Tuning a nanobody against a Sinirhodobacter nucleotidyltransferase

The surface that this nanobody covered on a nucleotidyltransferase from Sinirhodobacter combined an exposed hydrophobic patch with a strand and short helices rich in charged side chains. All structures and effects on binding described here were computed, and none was measured.

Target sequence: MGDVPEKPSQALMQGRHVIRQLVAQHRASNPRVFGSVLRREDGEDSDLDILVDPMPQTTLFDLGGLQEALEEALDVRVDVRTPRDLPERVRYRVLSEAVPV

Starting nanobody: EVQLQESGGGLVQAGGSLRLSCAASGSISDIYLMGWYRQAPGKQREVVAVINSYGIANYVDSVKGRFTISRDNAKNTVYLQMNSLKPEDTAVYYCNVRDGFGGRRREWGKGTLVTVSS

Structure prediction before any mutation:
């Protein structure tokens, strides 16, 4: 029982506040979405693609914890990236297209 | 369908060094994060070090300055250089690979035993 989203776009609509809270709790900021959710082309097996800015002290442990916390809270697959973790070929395009959570 | 093979464990005296290796094979699509974990008798498995595909690494405080994680992306292999070993480092060491920072796609090796004697 419970209101479980069927797609990443639904999870985003229902969970914006939770996303912002968890991002801050894991030493990151500026959560943005990119990928298929932006164009409403997401399906049930799509990831919710979240881009965040790490702080100077942010570790890979923080980012891993954030991804796990988001997946648990939103009940969809989540892919957390930082600007440096984006493939170089698409980095500038993704950064310009990403939309704030 | 990813298979992991750890090697390099053994018996070493305190103050000594060991180098662990873990090669990933099988249906490898995208390995982003590789890591080393350890489990001492009667304790829970704990993280030791992780490294991403860009070479950025993080260590648990108890091993900082003594252990170095590295990886060879072409070989899908992760290494752990362990220096200044202490009896407290005695554990079975496991490697792990993931296609993201966390999540459910965790592939584990069978482990390699490291015993550090006084």
């Amino acid at each position: 029982m419970g209101d479980v989203p069927e797609k990443p776009s639904q999870a985003l609509m229902q969970g914006r506040h939770v996303i912002r809270q968890l991002v801050a709790q894991h030493r990151a900021s500026n959560p943005r979405v990119f990928g298929s959710v932006l164009r409403r082309e997401d399906g049930e097996d799509s990831d919710l693609d979240i881009l965040v800015d790490p702080m100077p002290q942010t570790t890979l442990f923080d980012l891993g914890g954030l991804q796990e916390a988001l997946e648990e809270a939103l009940d969809v697959r989540v892919d957390v990236r930082t600007p440096r973790d984006l493939p170089e070929r698409v980095r500038y395009r993704v950064l310009s297209e990403a939309v704030p959570v | 369908e990813v298979q992991l093979q750890e090697s390099g464990g053994g018996l070493v005296q305190a103050g000594g060094s060991l180098r662990l290796s873990c090669a990933a094979s099988g249906s490898i699509s995208d390995i982003y994060l590789m890591g080393w974990y350890r489990q001492a008798p009667g304790k829970q498995r704990e993280v030791v070090a992780v490294i991403n595909s860009y070479g950025i690494a993080n260590y648990v405080d108890s091993v900082k300055g003594r252990f170095t994680i590295s990886r060879d992306n072409a070989k899908n292999t992760v290494y752990l250089q362990m220096n200044s070993l202490k009896p407290e480092d005695t554990a079975v060491y496991y490697c792990n690979v993931r296609d993201g920072f966390g999540g459910r796609r965790r592939e584990w090796g069978k482990g390699t035993l490291v015993t550090v004697s006084s």

Residues are numbered sequentially along each chain, without an antibody numbering scheme. In the starting model, the binder's CDR2 and framework V47 covered target L60 and F61, its Y32 and Y54 met target D85, and CDR3 formed salt bridges with target E68. Each candidate was made from the best design so far, called the reference, and compared with it. All changes were to the binder.

The first candidate was Y54M+G102L. Y54 in CDR2 packed on target R84 and D85 and hydrogen-bonded to the backbone of D85 and L86, while G102 in CDR3 grazed target Q67. After these changes, the binder was predicted to lose affinity relative to the reference. No reliable pose emerged, possibly because methionine lacks tyrosine's ring and hydroxyl.

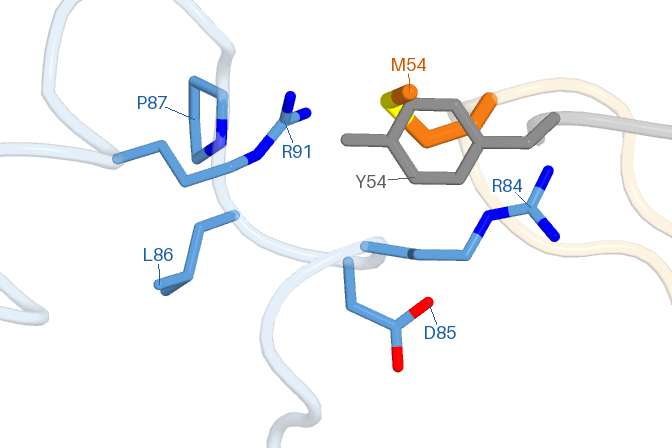
Y54M near target R84, D85, L86, P87 and R91, with the old side chain gray, the new one orange and target residues blue. Only one of the repeated predictions is pictured each time, with dashes for its possible hydrogen bonds; the text follows the consensus of the predictions, so the two can differ.

Y32D+Y54E replaced the tyrosines beside target D85, including Y32 in CDR1, which both packed on it and hydrogen-bonded to it. Relative to the reference, predicted binding deteriorated. The binder could not be placed with confidence, and repulsion between the new acids and that aspartate was a plausible cause.

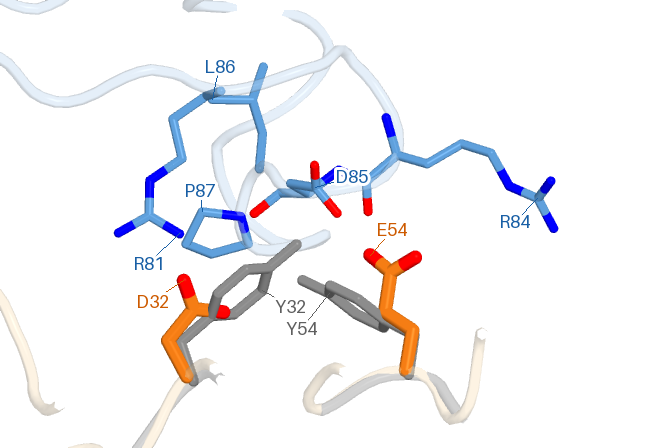
Y32D+Y54E laid onto the earlier pose, near target R81, R84 and D85.

In N58Y+F101L, the outgoing N58 of CDR2 packed on target T59, L60 and F61 and hydrogen-bonded to the L60 backbone. F101 of CDR3 lay against target L60, L63 and V80. With this pair in place, the modelled target was engaged less well than by the reference. The pose was uncertain; tyrosine may have been too bulky, or leucine too small.

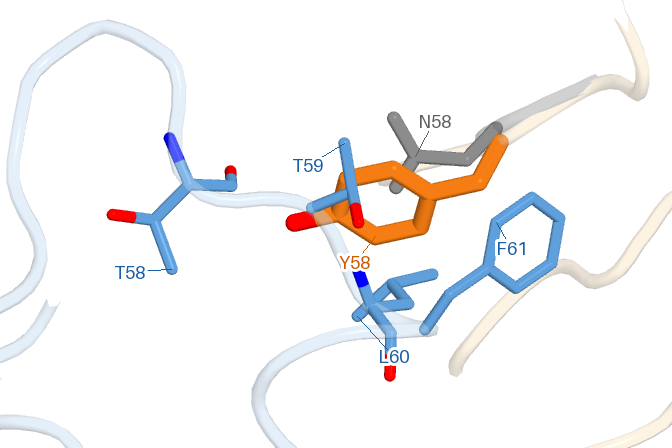
N58Y laid onto the earlier pose, beside target T59, L60 and F61.

Y59G+G100K altered marginal contacts: Y59 in CDR2 brushed target F61, and G100 in CDR3 brushed target Q67. The candidate showed a predicted loss in affinity and had no dependable pose. Such light contacts did not explain this, although adding or removing glycine can reshape a loop.

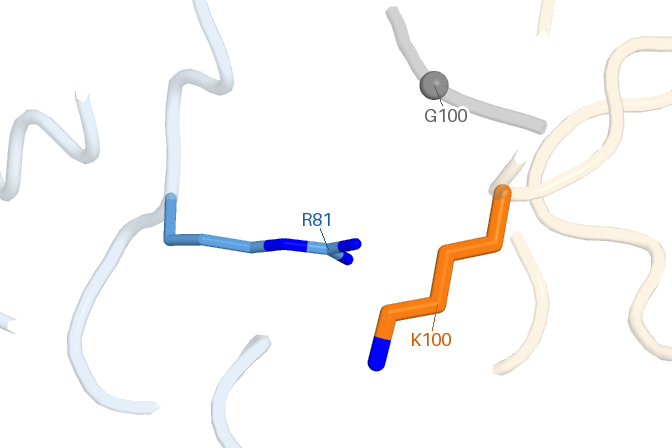
G100K laid onto the earlier pose, near target R81.

V50I+G102R enlarged V50, a CDR2 residue resting on target L60 and F61, and the glycine near target Q67. Computed binding fell below that of the reference, and the pose was unresolved. Isoleucine may have crowded the patch, but the arginine could equally have been responsible.

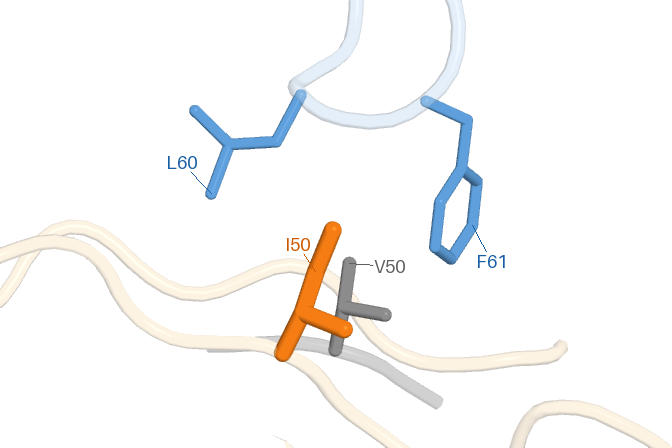
V50I beside target L60 and F61.

N58G+Y59K removed the asparagine bonded to the target L60 backbone and the tyrosine skimming target F61. The target was predicted to be engaged worse than by the reference. No convincing pose was found, perhaps because glycine left no side chain to meet the patch.

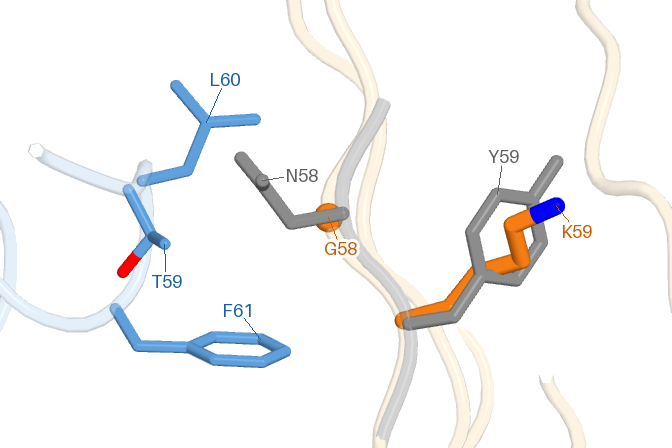
N58G+Y59K laid onto the earlier pose, near target T59, L60 and F61.

L33R+N58Y changed L33 of CDR1, which lightly touched target L60, and the asparagine against target T59, L60 and F61. Afterward, the binder was expected to have less affinity than the reference. Its placement was unreliable, and either a charge or a large ring could have disturbed the fit around that leucine.

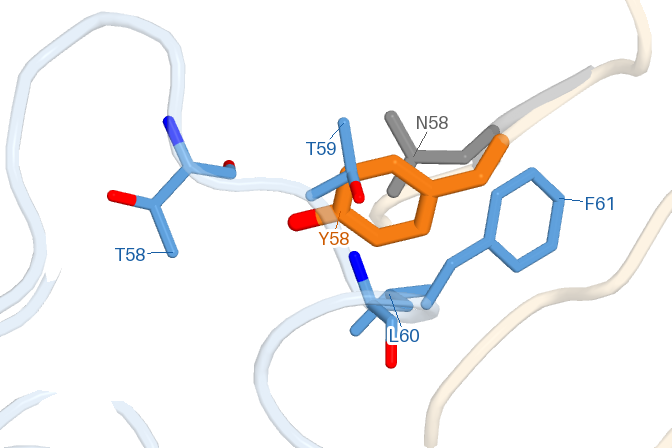
N58Y from L33R+N58Y, laid onto the earlier pose beside target T59, L60 and F61.

N58L+Y59D again replaced the neighbors that met target F61, the asparagine closely and the tyrosine faintly. Predicted binding weakened against the reference, with no trustworthy pose. Leucine resembles asparagine in size, but its side chain cannot hydrogen-bond, which may have mattered.

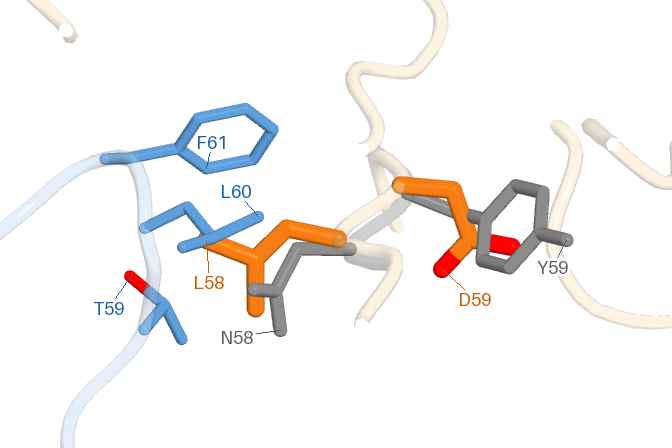
N58L+Y59D laid onto the earlier pose, near target T59, L60 and F61.

I56R+R98E changed I56 in CDR2, which just reached target L60, and R98 in CDR3, which formed a salt bridge with target E68. In the model, the target was held less well than by the reference. No firm pose resulted. Reversing the charge at 98 could have turned attraction into repulsion, and the new arginine lay near target R84.

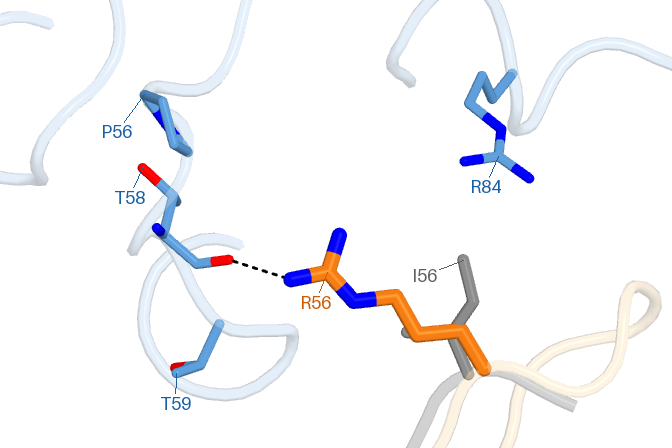
I56R near target P56, T58, T59 and R84.

Y32L+N58L replaced the residues hydrogen-bonded to target D85 and to the target L60 backbone. The predicted result was a loss in affinity relative to the reference. The pose remained in doubt, plausibly because neither leucine could supply those polar contacts.

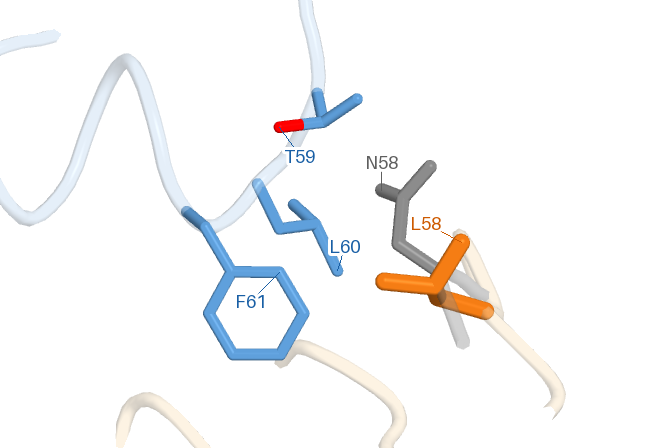
N58L beside target T59, L60 and F61.

I56E+R104M changed the isoleucine at the edge of target L60 and R104, a CDR3 residue with no steady target contact. Relative to the reference, predicted binding improved, and this candidate became the reference. E56 formed a salt bridge with target R84, while M104 brushed target R77. The pose also shifted. Binder D30 paired with target R89, binder L33 settled on target L60, and binder R98 bonded to the target V80 backbone, while binder N52 and R106 lost their holds on target L60 and E68. Both changes plausibly suited the nearby arginines, by adding a negative charge and removing a positive one.

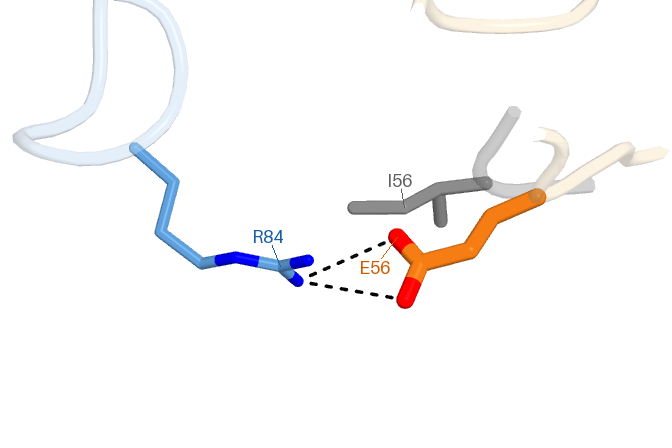
I56E beside target R84.

Y32W+Y59T changed the tyrosines that now packed on target D85 and skimmed target F61. With these in place, the target was predicted to be engaged far better, and both were carried forward. W32 packed on target R81 as well as D85, while binder T59 still only skimmed F61. Binder M104 gained packing on target D79, and binder R106 a salt bridge with target E71. The D30 bridge and the R98 backbone bond disappeared, but so did an unfavorable approach of binder R98 to target R81. Tryptophan's broader ring probably helped, though it was not tested alone.

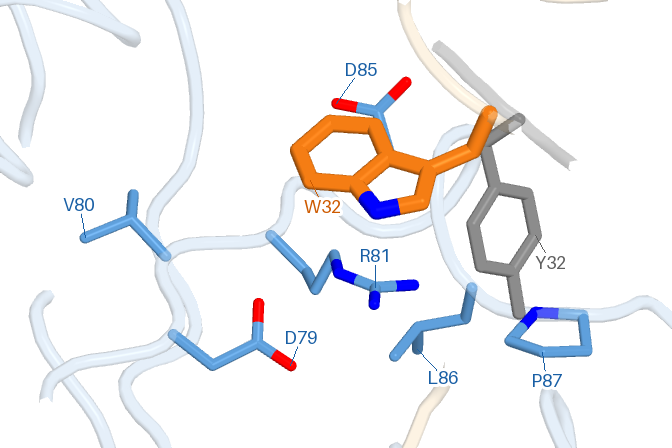
Y32W among target D79, V80, R81, D85, L86 and P87.

R98E+M104R came next. R98 now hydrogen-bonded to target Q67, and M104 packed on target D79 while its backbone bonded to target D47 and R77. The binder showed a predicted loss in affinity relative to the reference. E98 hardly reached Q67, and R104 kept only the D47 bond while bringing positive charge close to R77. Lost contacts and repulsion may both have contributed.

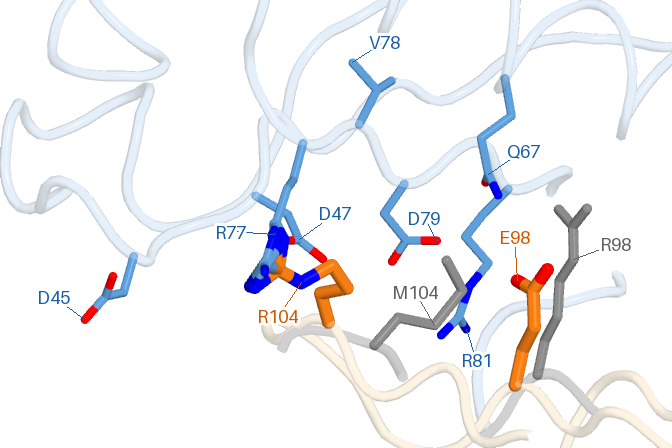
R98E+M104R near target D47, Q67, R77 and D79.

W32Y+M104Y replaced the tryptophan on target R81 and D85 and the methionine on target D79. Computed binding deteriorated against the reference. Y104 preserved the contacts of methionine and added packing on target Q67, whereas Y32 no longer packed on R81. This suggested that the larger ring at 32 mattered, although a cost from Y104 could not be excluded.

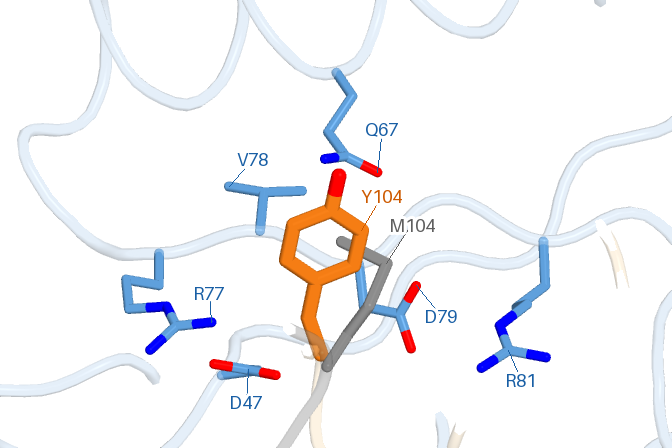
M104Y near target D47, Q67, R77 and D79.

R98K+G102E changed the arginine bonded to target Q67 and a glycine that now lacked any steady contact. The modelled target was engaged better than by the reference, and both changes were kept. K98 retained the Q67 bond, while E102 packed on target G35 and formed a salt bridge with target R39. The new charge pair was the likelier source of the gain, though the changes were never separated.

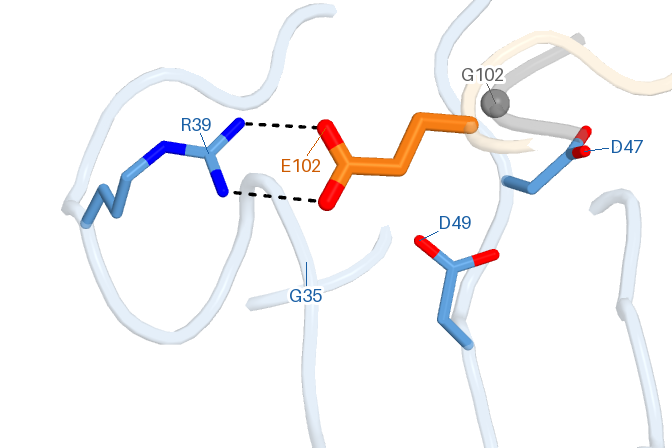
G102E near target G35, R39, D47 and D49.

In Y54F+G100R, the outgoing Y54 packed on target R84 and hydrogen-bonded to its backbone and to target R91. The backbone of G100 bonded to target R81. After these changes, a large loss in affinity was predicted. F54 kept the packing but lost the hydrogen bonds, while R100 kept its backbone bond. The missing hydroxyl was a likely cause, though an arginine near R81 may have added to the cost.

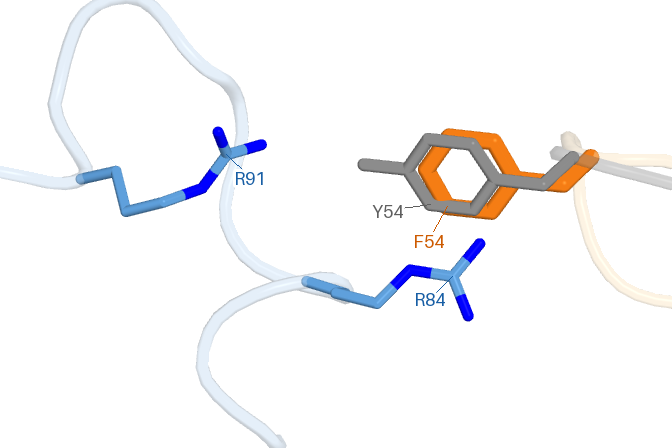
Y54F beside target R84 and R91.

E102G+M104R removed the glutamate paired with target R39 and the methionine that packed on target D79 and bonded through its backbone to target R77. Relative to the reference, predicted binding deteriorated sharply. G102 merely grazed target D47, D49 and D79, and R104 only brushed D47 and R77. Binder Y54 also lost its hydrogen bonds and binder E56 its salt bridge, suggesting that loosening CDR3 unsettled CDR2.

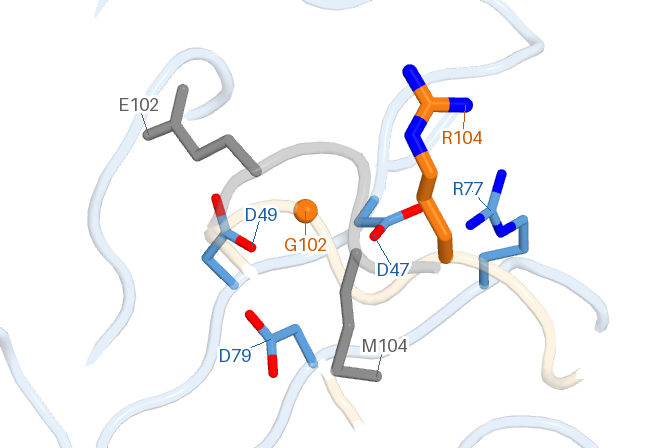
E102G+M104R near target D47, D49, R77 and D79, with the old binder laid onto the new pose.

N52I+N58D changed N52 in CDR2, which faintly touched target L60, and the asparagine on target T59, L60 and F61. The target was predicted to be engaged worse than by the reference. D58 kept the asparagine's contacts, and I52 packed on target L60 and D85. However, binder L33 lost its packing on L60, and binder Y54 traded its bonds to target R84 and R91 for one to D85. Isoleucine may have displaced its neighbors, or the charge of D58 may have been unwelcome.

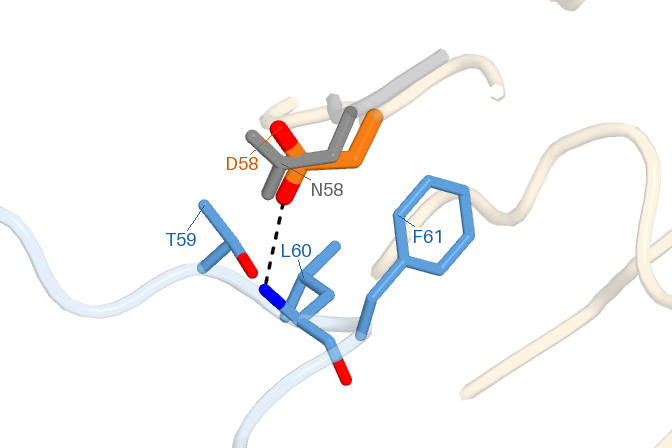
N58D beside target T59, L60 and F61.

N58Y+M104R replaced the asparagine bonded to the target L60 backbone and the methionine on target D79. The binder was predicted to suffer a large loss in affinity relative to the reference. No credible pose remained, in keeping with earlier candidates that carried either change.

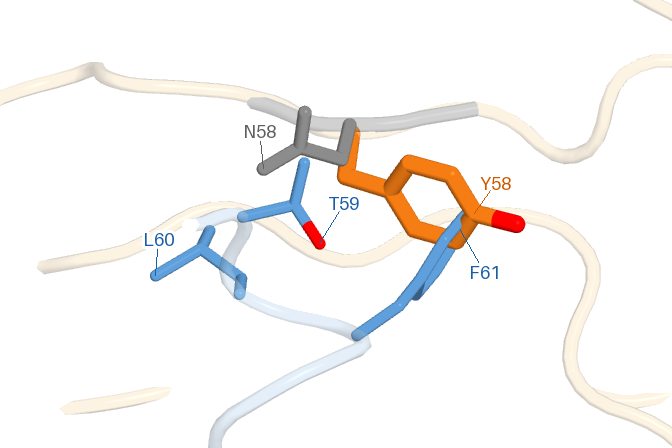
N58Y from N58Y+M104R, laid onto the earlier pose beside target T59, L60 and F61.

The best design overall carried Y32W+I56E+Y59T+R98K+G102E+R104M. It had a confidently modelled interface and was predicted to bind far better than the starting nanobody.

Final nanobody: EVQLQESGGGLVQAGGSLRLSCAASGSISDIWLMGWYRQAPGKQREVVAVINSYGEANTVDSVKGRFTISRDNAKNTVYLQMNSLKPEDTAVYYCNVKDGFEGMRREWGKGTLVTVSS

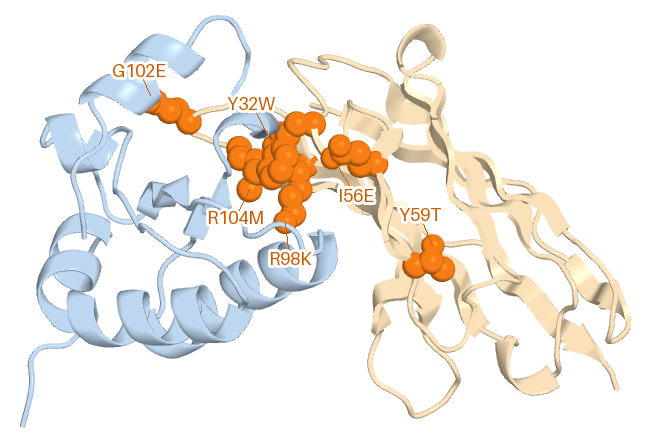
The whole final complex, with the target pale blue, the binder pale orange and side chains that differ from the start as orange spheres.

Because changes came in pairs, the preferences at single positions remained inferences. Over target L60 and F61, the predictions favored a compact hydrophobic cover from binder L33, V47, V50 and V60, with asparagine at 58 bonding to the target backbone. In the final model, binder F101 had moved to another hydrophobic site, formed by target F34, L86, P87, V90 and V94.

On the charged surface, the predictions favored a broad tryptophan at binder position 32 against target R81 and D85, a hydroxyl-bearing tyrosine at 54 for target R84 and R91, and glutamates at 56 and 102 opposite target R84 and R39. Binder K98 bonded to target Q67, binder R106 paired with target E71, and uncharged methionine at 104 lay on target D79. They disfavored designs that brought positive charge toward target arginines, especially at 104, put acids at 32 and 54 or at 98, or gave up the hydrogen bonds at 54 and 58.